# Editing an antibody against the C-terminal domain of RuvA

The target, the C-terminal domain of the DNA helicase subunit RuvA: MGRCNGCGLHSHLVIPQDDNKRYLCPVCYENEIEYNETLEAFQEALALGYSPKEALRDLEDCVESSPKALSEIRSVVKYGV

The starting antibody Fv: VH: DVQLQESGPSLVKPSQTLSLTCSVTGDSITDGDWSWIRKFPGNRLEYMGYVDYDGNTYYNPSLKSRISITRDTSKNQYYLDLNSVTTEDTATYYCANRRRHYWGQGTLVTVSA VL: DIVLTQSPATLSVTPGNSVSLSCRASQSIGASAHWYQQKSHESPRLLIKYAHHLKSGIPSRFRGRGRGTRFRLSINSVETEDFGMYFCQQEGETSSTFGGGTKLEIK

This is the structural model for those sequences.
Amino acid sequence: MGRCNGCGLHSHLVIPQDDNKRYLCPVCYENEIEYNETLEAFQEALALGYSPKEALRDLEDCVESSPKALSEIRSVVKYGV
Amino acid sequence: DVQLQESGPSLVKPSQTLSLTCSVTGDSITDGDWSWIRKFPGNRLEYMGYVDYDGNTYYNPSLKSRISITRDTSKNQYYLDLNSVTTEDTATYYCANRRRHYWGQGTLVTVSA
Amino acid sequence: DIVLTQSPATLSVTPGNSVSLSCRASQSIGASAHWYQQKSHESPRLLIKYAHHLKSGIPSRFRGRGRGTRFRLSINSVETEDFGMYFCQQEGETSSTFGGGTKLEIK
């Protein structure tokens, strides 16, 4: 039983992160994986020569893309940051 | 909906040029990268090359001396020419959108004397 | 040149069982591995992009994992429509490479 650093709730299982500096429940753990994988896929597409708009479209056409990561990527595509 | 359709001869003699057309509907060929891929007997796939949205071409090094990919934007078509074919060029040829992964139905080309 | 080696070459399975297909790259390709299915008399169909990202419309029983040089496609509870060829693909900036394929067939 531990406290999740992601959602703040207690969970029967928490997964250590960052050399035991924080802990996540399974739901927050999966969300963080999806976030990082979505950002990584965006960077891989850019490295392959996709435009930012093409890379975003590609990820929006996939299940399991992180909504949080997509929102941040949309901001980058729209405002060029 | 994007659709790709290969067309051309199904039989080509050795030493001739294999010429295929891909007709694209539902998208402009100036808005993507367009590939040719072939599948040999025995289910091996080979990426042949592509033409990008600006009309630049990129070829598999193993084919570079024999391959030409061109396009006609007014017809929304792109083309494969493969020179000096041999029986080893017998395959099913596919056109495809490189990044959206839409494939045509494929056309079998047999190279035989 | 990057070589993709798929194993096994043929995998016989009874519907309802789960399977895992392997793809190994000759050098690290990060997460730039994609998976295709080709059923008899059909064109290849993209299942998974960037090793992990399931294409919209593909059943959730398909799952991709891997990074670097080792990649796997899992099919949980194989259905009769899943039989056919499976290919991994390495996407490069100017060219691409396919694995030799795995034939999934009914036992």

The site lay on the target's helices from Glu37 to Leu48 and Glu54 to Asp61, with adjoining loops. It mixed acidic side chains with nonpolar ones such as Ala41, Leu48 and Cys62. Nothing was measured: every structure and every effect on binding was computed. Residues are numbered sequentially along each chain, not by an antibody scheme.

## Step 1: Heavy 99, light 32 and 91

Histidine went in place of heavy Arg99 (CDR-H3), alanine in place of light Ser32 (CDR-L1), and methionine in place of light Glu91 (CDR-L3). The starting design had no reliable pose, so the old contacts were unknown. The calculation disfavored the variant. It had no reliable pose either, leaving the result unexplained.

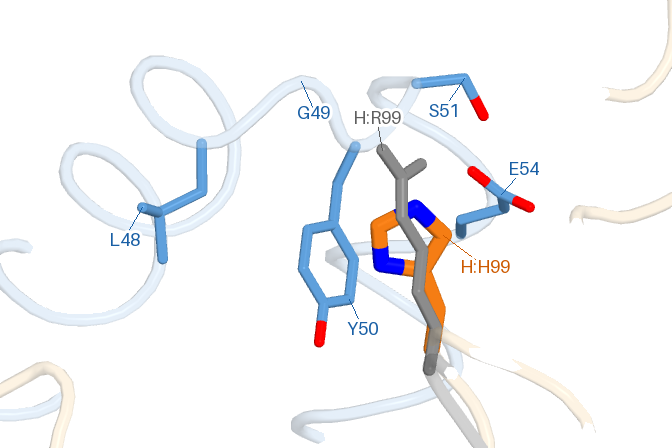
Histidine in place of heavy Arg99 near target Leu48, Tyr50 and Glu54, with the old side chain gray, the new one orange and the target blue. Each close-up shows one of several predicted models, with close polar atoms joined by dashes; the description keeps to bonds found in a majority of the models.

## Step 2: Light 32, 56 and 91

On the light chain, aspartates went in place of Ser32 and Glu91, and tyrosine in place of Ser56 (CDR-L2). These edits were expected to hurt. The pose stayed uncertain, though added negative charge may have suited an acidic site poorly.

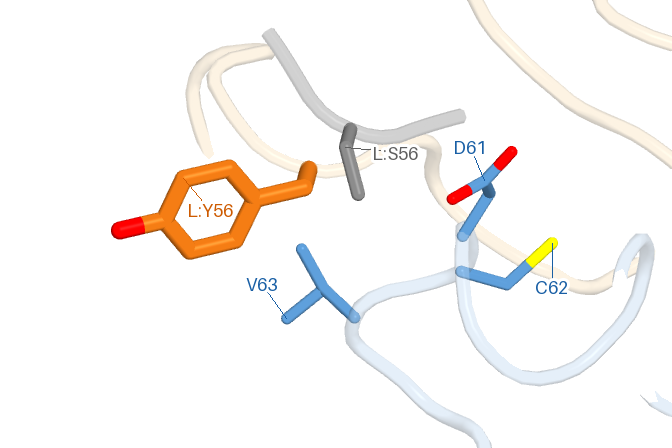
Tyrosine in place of light Ser56, with target Asp61, Cys62 and Val63.

## Step 3: Light 32

Tyrosine went in place of light Ser32, alone. By the model, this antibody was less likely to bind than the start. No dependable contacts emerged to say why.

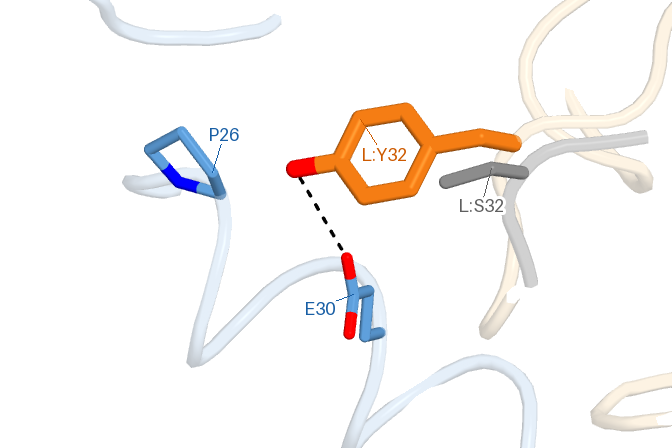
Tyrosine in place of light Ser32, with target Pro26 and Glu30, the old binder laid onto the new pose.

## Step 4: Heavy 99, light 31 and 93

Lysine went in place of heavy Arg99, proline in place of light Ala31 (CDR-L1), and leucine in place of light Glu93 (CDR-L3). The calculation strongly favored the result, which became the best design so far.

A pose now took shape. Heavy Lys99 formed a salt bridge with target Glu54, hydrogen-bonded to the backbone of target Gly49, and lay against target Tyr50. Light Pro31 rested on target Glu40 and Glu44, and light Leu93 on target Leu48. Trading an acid for a nonpolar partner to that leucine plausibly helped, but the three edits were never separated.

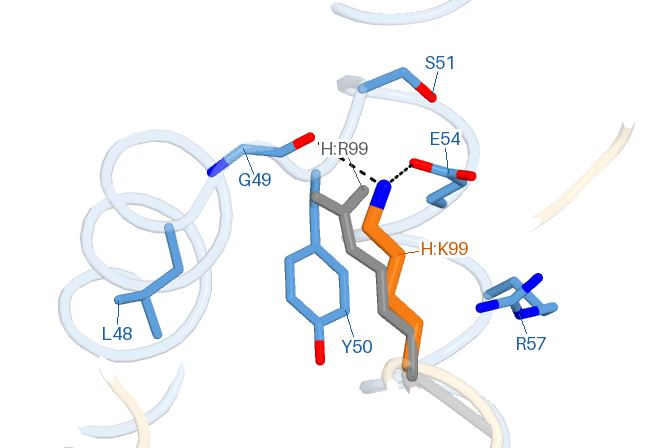
Lysine in place of heavy Arg99, with target Gly49, Tyr50 and Glu54.

## Step 5: Light 52, 53 and 91

On the light chain, serine went in place of His52, isoleucine in place of His53 (both CDR-L2), and asparagine in place of Glu91. His52 had touched target Glu37, while His53 had lain against target Thr38 and Cys62 and hydrogen-bonded to target Ser65. Glu91 had touched target Leu48 and hydrogen-bonded to target Tyr50.

Binding became less likely, by the model. Light Ser52 hydrogen-bonded to target Glu37, but light Ile53 kept only target Cys62, and light Asn91 just grazed target Leu48. The smaller side chains may have left too much surface uncovered.

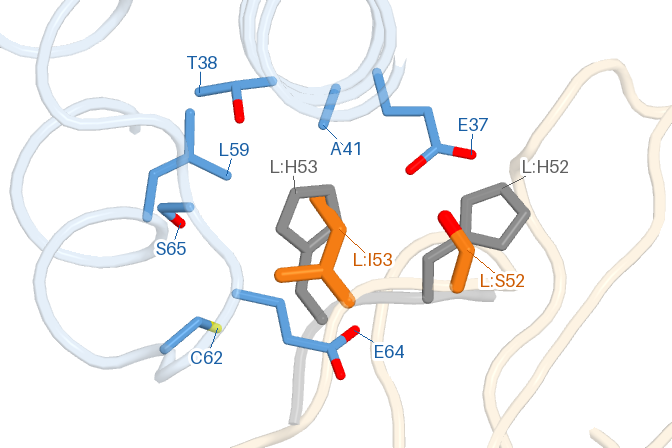
Isoleucine in place of light His53 and serine in place of light His52, with target Glu37, Thr38, Cys62 and Ser65.

## Step 6: Light 91

Methionine alone went in place of light Glu91, the neighbor of target Leu48 and Tyr50. The calculation showed no real preference, and the edit was not kept. Methionine nestled against both residues but gave up the hydrogen bond to the tyrosine, apparently an even trade.

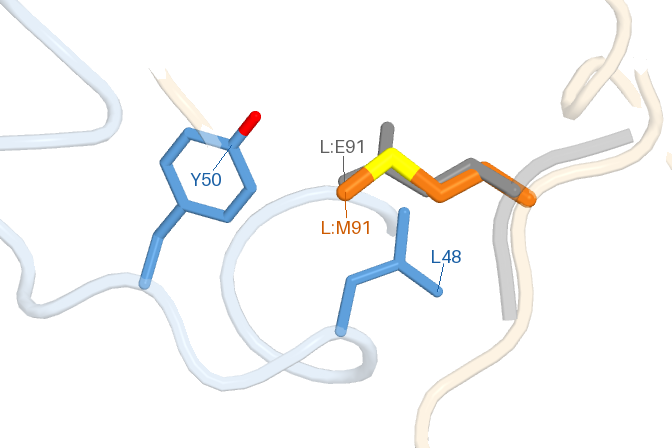
Methionine in place of light Glu91, with target Leu48 and Tyr50.

## Step 7: Light 56

Proline went in place of light Ser56, whose backbone and side chain had hydrogen-bonded to the backbone of target Asp61. The edit was expected to hurt. Proline merely leaned on that residue, and the salt bridge from light Lys55 to it disappeared. Proline has no backbone NH to donate, which likely explained the loss.

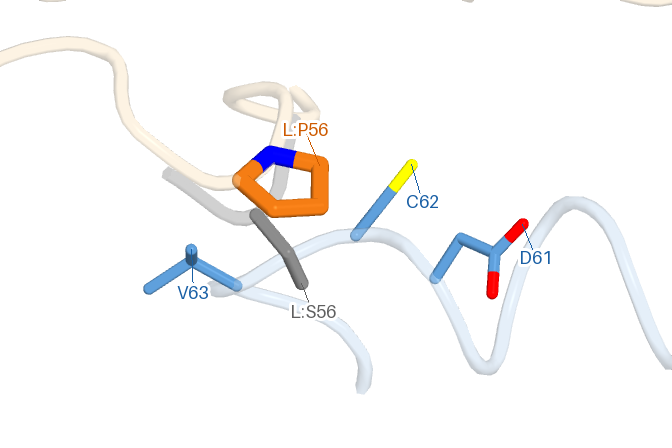
Proline in place of light Ser56, with target Asp61, Cys62 and Val63.

## Step 8: Light 55

Arginine went in place of light Lys55, a CDR-L2 residue paired with target Asp61. By the model, binding was about as likely as before, so lysine stayed. Arginine kept that salt bridge and also reached target Asp58 and Cys62, yet the extra contacts brought no evident gain.

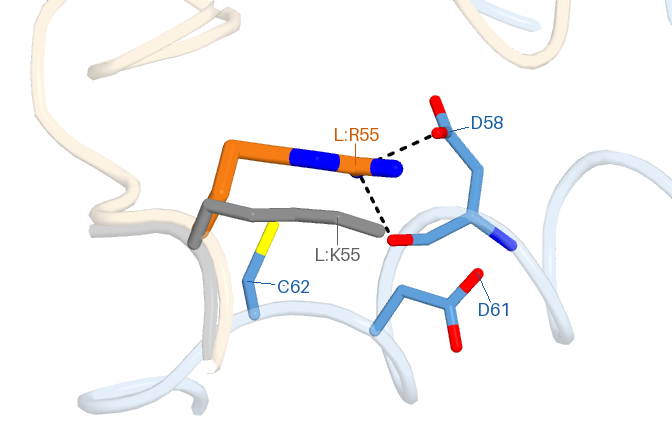
Arginine in place of light Lys55, with target Asp58, Asp61 and Cys62.

## Step 9: Heavy 99, light 52 and 55

Threonine went in place of heavy Lys99, asparagine in place of light His52, and isoleucine in place of light Lys55. The lysines had paired with target Glu54 and Asp61 respectively, and the histidine had touched target Glu37.

The calculation disfavored this set. Light Asn52 hydrogen-bonded to target Glu37, but heavy Thr99 only rested on target Glu54, and light Ile55 scarcely reached the target. Losing those salt bridges was the likeliest cost.

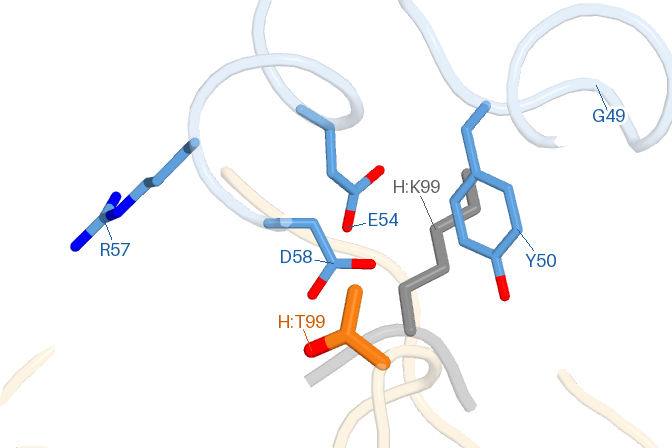
Threonine in place of heavy Lys99, with target Gly49, Tyr50 and Glu54.

## Step 10: Heavy 56, light 53 and 91

Aspartate went in place of heavy Asn56 (CDR-H2), leucine in place of light His53, and methionine in place of light Glu91. The asparagine had made no lasting contact. The histidine had met target Thr38, Cys62 and Ser65, and the glutamate target Leu48 and Tyr50.

Together the edits were expected to help, and all three entered the best design so far. Heavy Asp56 made no lasting contact either, light Leu53 lay against target Cys62, and light Met91 sat as in step 6. Nearby, light framework Lys49 left target Tyr50 and gained a salt bridge to target Asp61 and a hydrogen bond to the backbone of target Asp58. That rearrangement may have mattered, but no single edit could be credited.

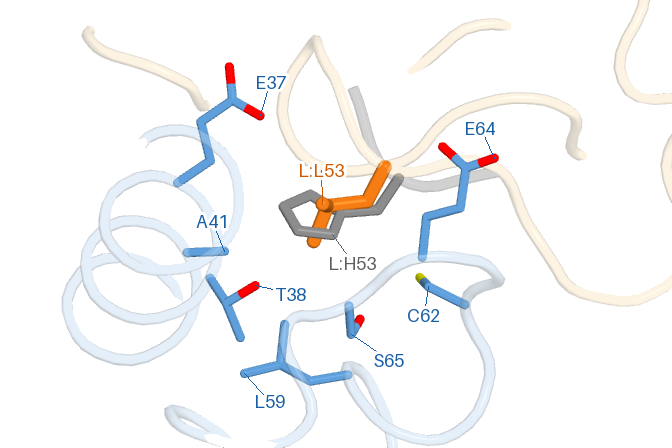
Leucine in place of light His53, with target Thr38, Cys62 and Ser65.

## Step 11: Light 29, 50 and 53

On the light chain, valine went in place of Ile29 (CDR-L1), phenylalanine in place of Tyr50 (CDR-L2), and lysine in place of Leu53. Ile29 had no stable partner, and Leu53 had touched target Cys62. Light Tyr50 had spanned target Ala41, Glu44, Ala45, Asp58 and Leu59, hydrogen-bonding to Asp58.

This variant was less likely to bind, by the model. Light Val29 brushed target Glu44, and light Lys53 gained a hydrogen bond to target Thr38. Light Phe50, lacking a hydroxyl, lost target Asp58 and Leu59, while light Lys49 lost its salt bridge to target Asp61. Those losses probably outweighed the gains.

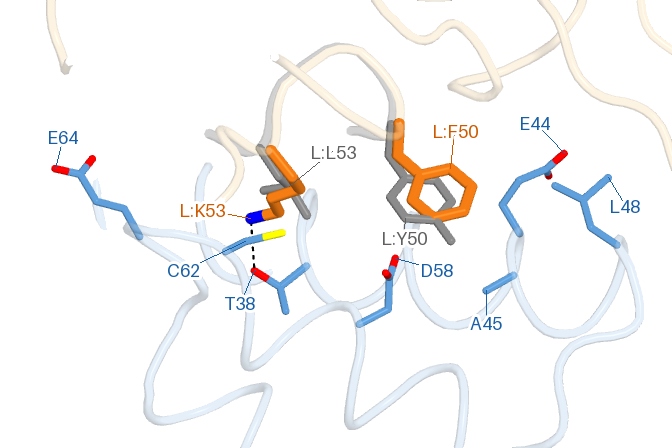
Phenylalanine in place of light Tyr50 and lysine in place of light Leu53, with target Thr38, Glu44, Asp58 and Cys62.

## Step 12: Light 29, 50 and 55

The light chain took leucine in place of Ile29, phenylalanine in place of Tyr50, and histidine in place of Lys55. The tyrosine had bonded to target Asp58 and the lysine to target Asp61.

The calculation strongly disfavored the combination. Light Leu29 hardly met the target, light Phe50 again lost target Asp58, and neither light His55 nor light Lys49 formed a salt bridge with target Asp61. Histidine, shorter than lysine and mostly neutral, probably could not stand in for it.

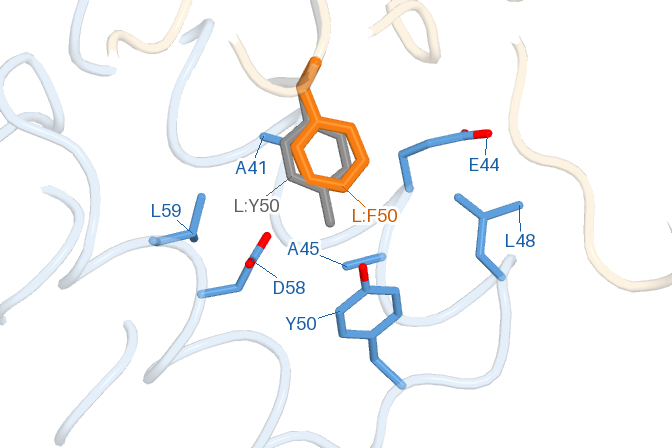
Phenylalanine in place of light Tyr50, with target Ala41, Glu44, Ala45 and Asp58.

## Step 13: Heavy 98 and 100, light 56

Serines went in place of heavy Arg98 and Arg100 (CDR-H3), and lysine in place of light Ser56. Heavy Arg98 had hydrogen-bonded to the backbone of target Leu48, and heavy Arg100 had lain against target Arg57 despite their like charges. Light Ser56 had held the backbone of target Asp61.

The edits were expected to hurt badly. Neither new serine held on to the target, whereas light Lys56 kept the backbone bond and added another to target Glu60. The shortened CDR-H3 side chains thus seemed the likelier cause, even with the repulsion gone.

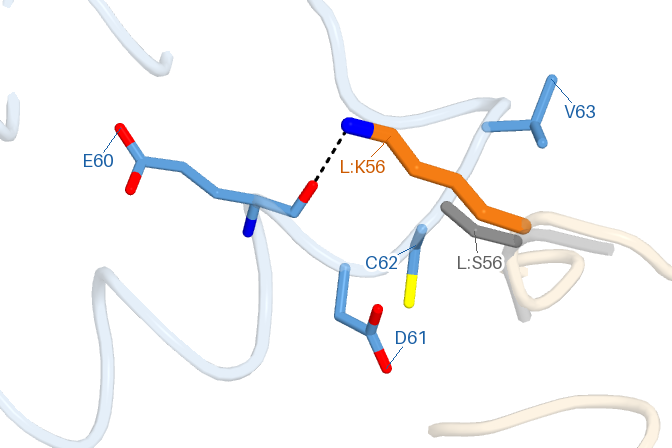
Lysine in place of light Ser56, with target Glu60, Asp61, Cys62 and Val63.

## Step 14: Light 52, 53 and 55

Serine went in place of light His52, isoleucine in place of light Leu53, and glutamine in place of light Lys55. The old residues had met target Glu37, Cys62 and Asp61, respectively. By the model, binding became far less likely, and no trustworthy pose remained. Removing the charge at light 55 may have contributed, although the first two replacements had also appeared in the disfavored step 5.

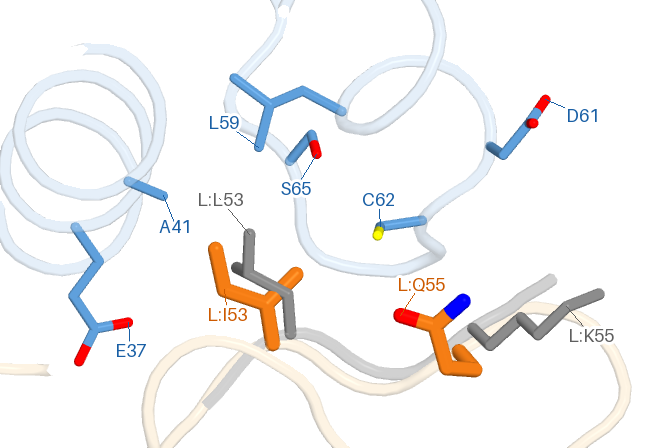
Isoleucine in place of light Leu53 and glutamine in place of light Lys55, with target Asp61 and Cys62.

## Step 15: Light 55

Arginine again went in place of light Lys55, still paired with target Asp61, this time with the edits of step 10 present. The calculation favored it, making this the best design so far. Arginine kept the salt bridge, and light Lys49 now also pressed against target Asp61. The same edit had been neutral in step 8, so its value seemed to depend on its surroundings, in a way the contacts did not fully explain.

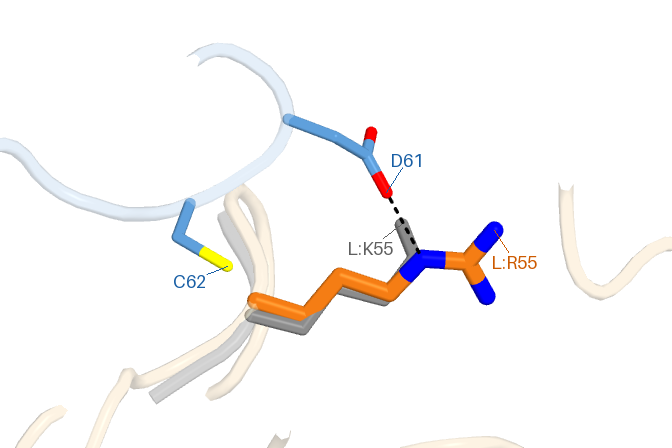
Arginine in place of light Lys55, with target Asp61 and Cys62.

## Step 16: Heavy 100, light 32 and 49

Glutamines went in place of heavy Arg100 and light Lys49, and histidine in place of light Ser32. The arginine had touched target Arg57, the lysine had bridged target Asp58 and Asp61, and the serine had hydrogen-bonded to target Glu44.

A large loss in the likelihood of binding was predicted, and the pose became uncertain. Neutralizing a lysine between two acids was a plausible cause, though histidine may also have crowded target Glu44.

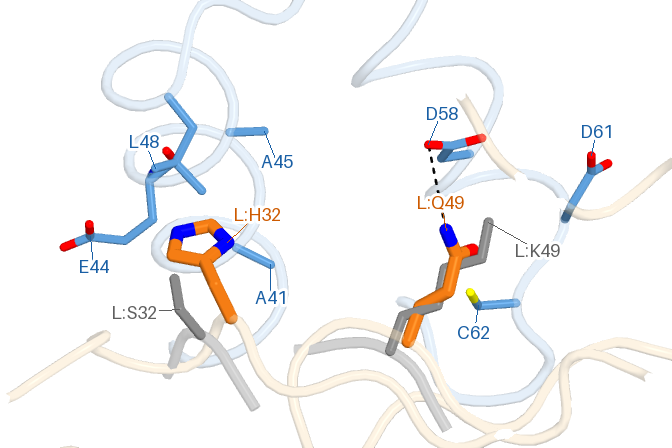
Glutamine in place of light Lys49 and histidine in place of light Ser32, with target Glu44, Asp58 and Asp61.

## Step 17: Light 56

Leucine went in place of light Ser56, the partner of target Asp61's backbone. It was expected neither to help nor to hurt, and serine stayed. Leucine lost the side-chain hydrogen bond, but kept the one between backbones and rested on target Asp61, Cys62 and Val63. Taken with the proline result, this suggested that the backbone mattered more here than the side chain.

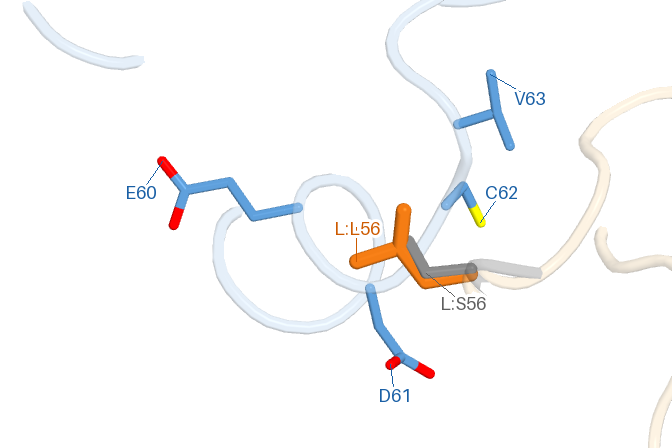
Leucine in place of light Ser56, with target Asp61, Cys62 and Val63.

## Step 18: Light 50, 53 and 55

Lysines went in place of light Tyr50 and Leu53, and histidine in place of light Arg55. The tyrosine had spanned both target helices, the leucine had touched target Cys62, and the arginine had paired with target Asp61.

The calculation came down heavily against the variant, which had no dependable pose. Extra lysines apparently could not make up for the lost ring and the arginine's charge, even on an acidic target.

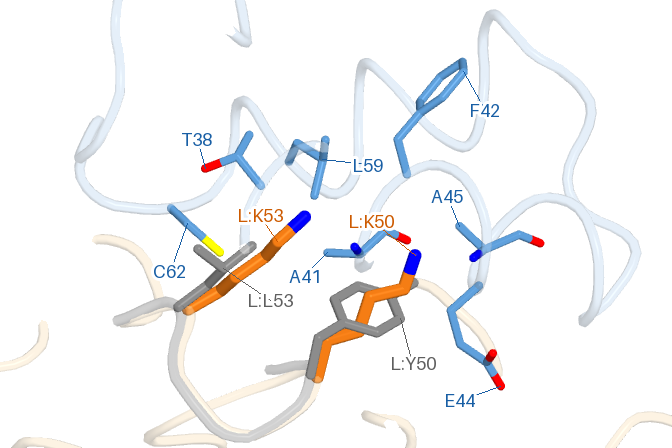
Lysines in place of light Tyr50 and Leu53, with target Ala41, Ala45, Leu59 and Cys62, the variant laid onto the earlier design's pose.

## What this target wants from a binder

The best design overall came from step 15: VH: DVQLQESGPSLVKPSQTLSLTCSVTGDSITDGDWSWIRKFPGNRLEYMGYVDYDGDTYYNPSLKSRISITRDTSKNQYYLDLNSVTTEDTATYYCANRKRHYWGQGTLVTVSA VL: DIVLTQSPATLSVTPGNSVSLSCRASQSIGPSAHWYQQKSHESPRLLIKYAHLLRSGIPSRFRGRGRGTRFRLSINSVETEDFGMYFCQQMGLTSSTFGGGTKLEIK

It carried heavy Asp56 and Lys99, and light Pro31, Leu53, Arg55, Met91 and Leu93. By the model, it was far more likely to bind than the start, and its interface was predicted with confidence.

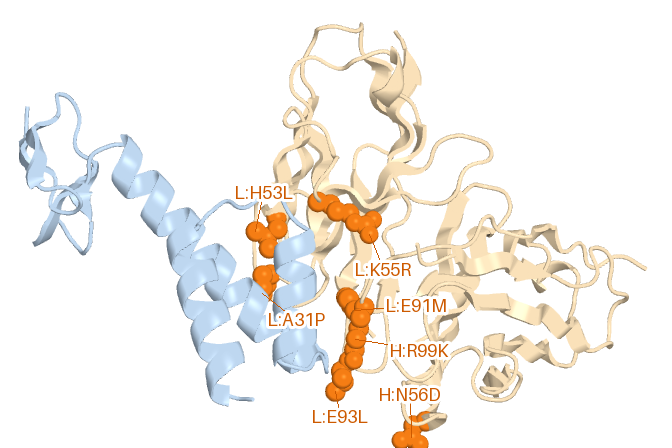
The whole final complex, target pale blue and binder pale orange, with side chains that differ from the start as orange spheres.

The predictions favored long, positive side chains placed at particular acids: heavy Lys99 at target Glu54, light Lys49 at target Asp58 and Asp61, and light Arg55 at target Asp61. Between the helices they favored light Tyr50, with its ring on target Ala41 and Ala45 and its hydroxyl on target Asp58. Nonpolar residues completed the modelled interface, with light Met91 and Leu93 on target Leu48, light Leu53 on target Cys62, and light Pro31 beside target Glu40 and Glu44. Light 56 appeared to need a backbone NH, accepting either serine or leucine.

The predictions argued against proline at light 56, and against variants that neutralized light 49 or 55, replaced light Tyr50, or shortened the basic side chains at heavy 98 to 100. Apart from the proline, those warnings came from grouped edits, so the blame on any one position remained an inference.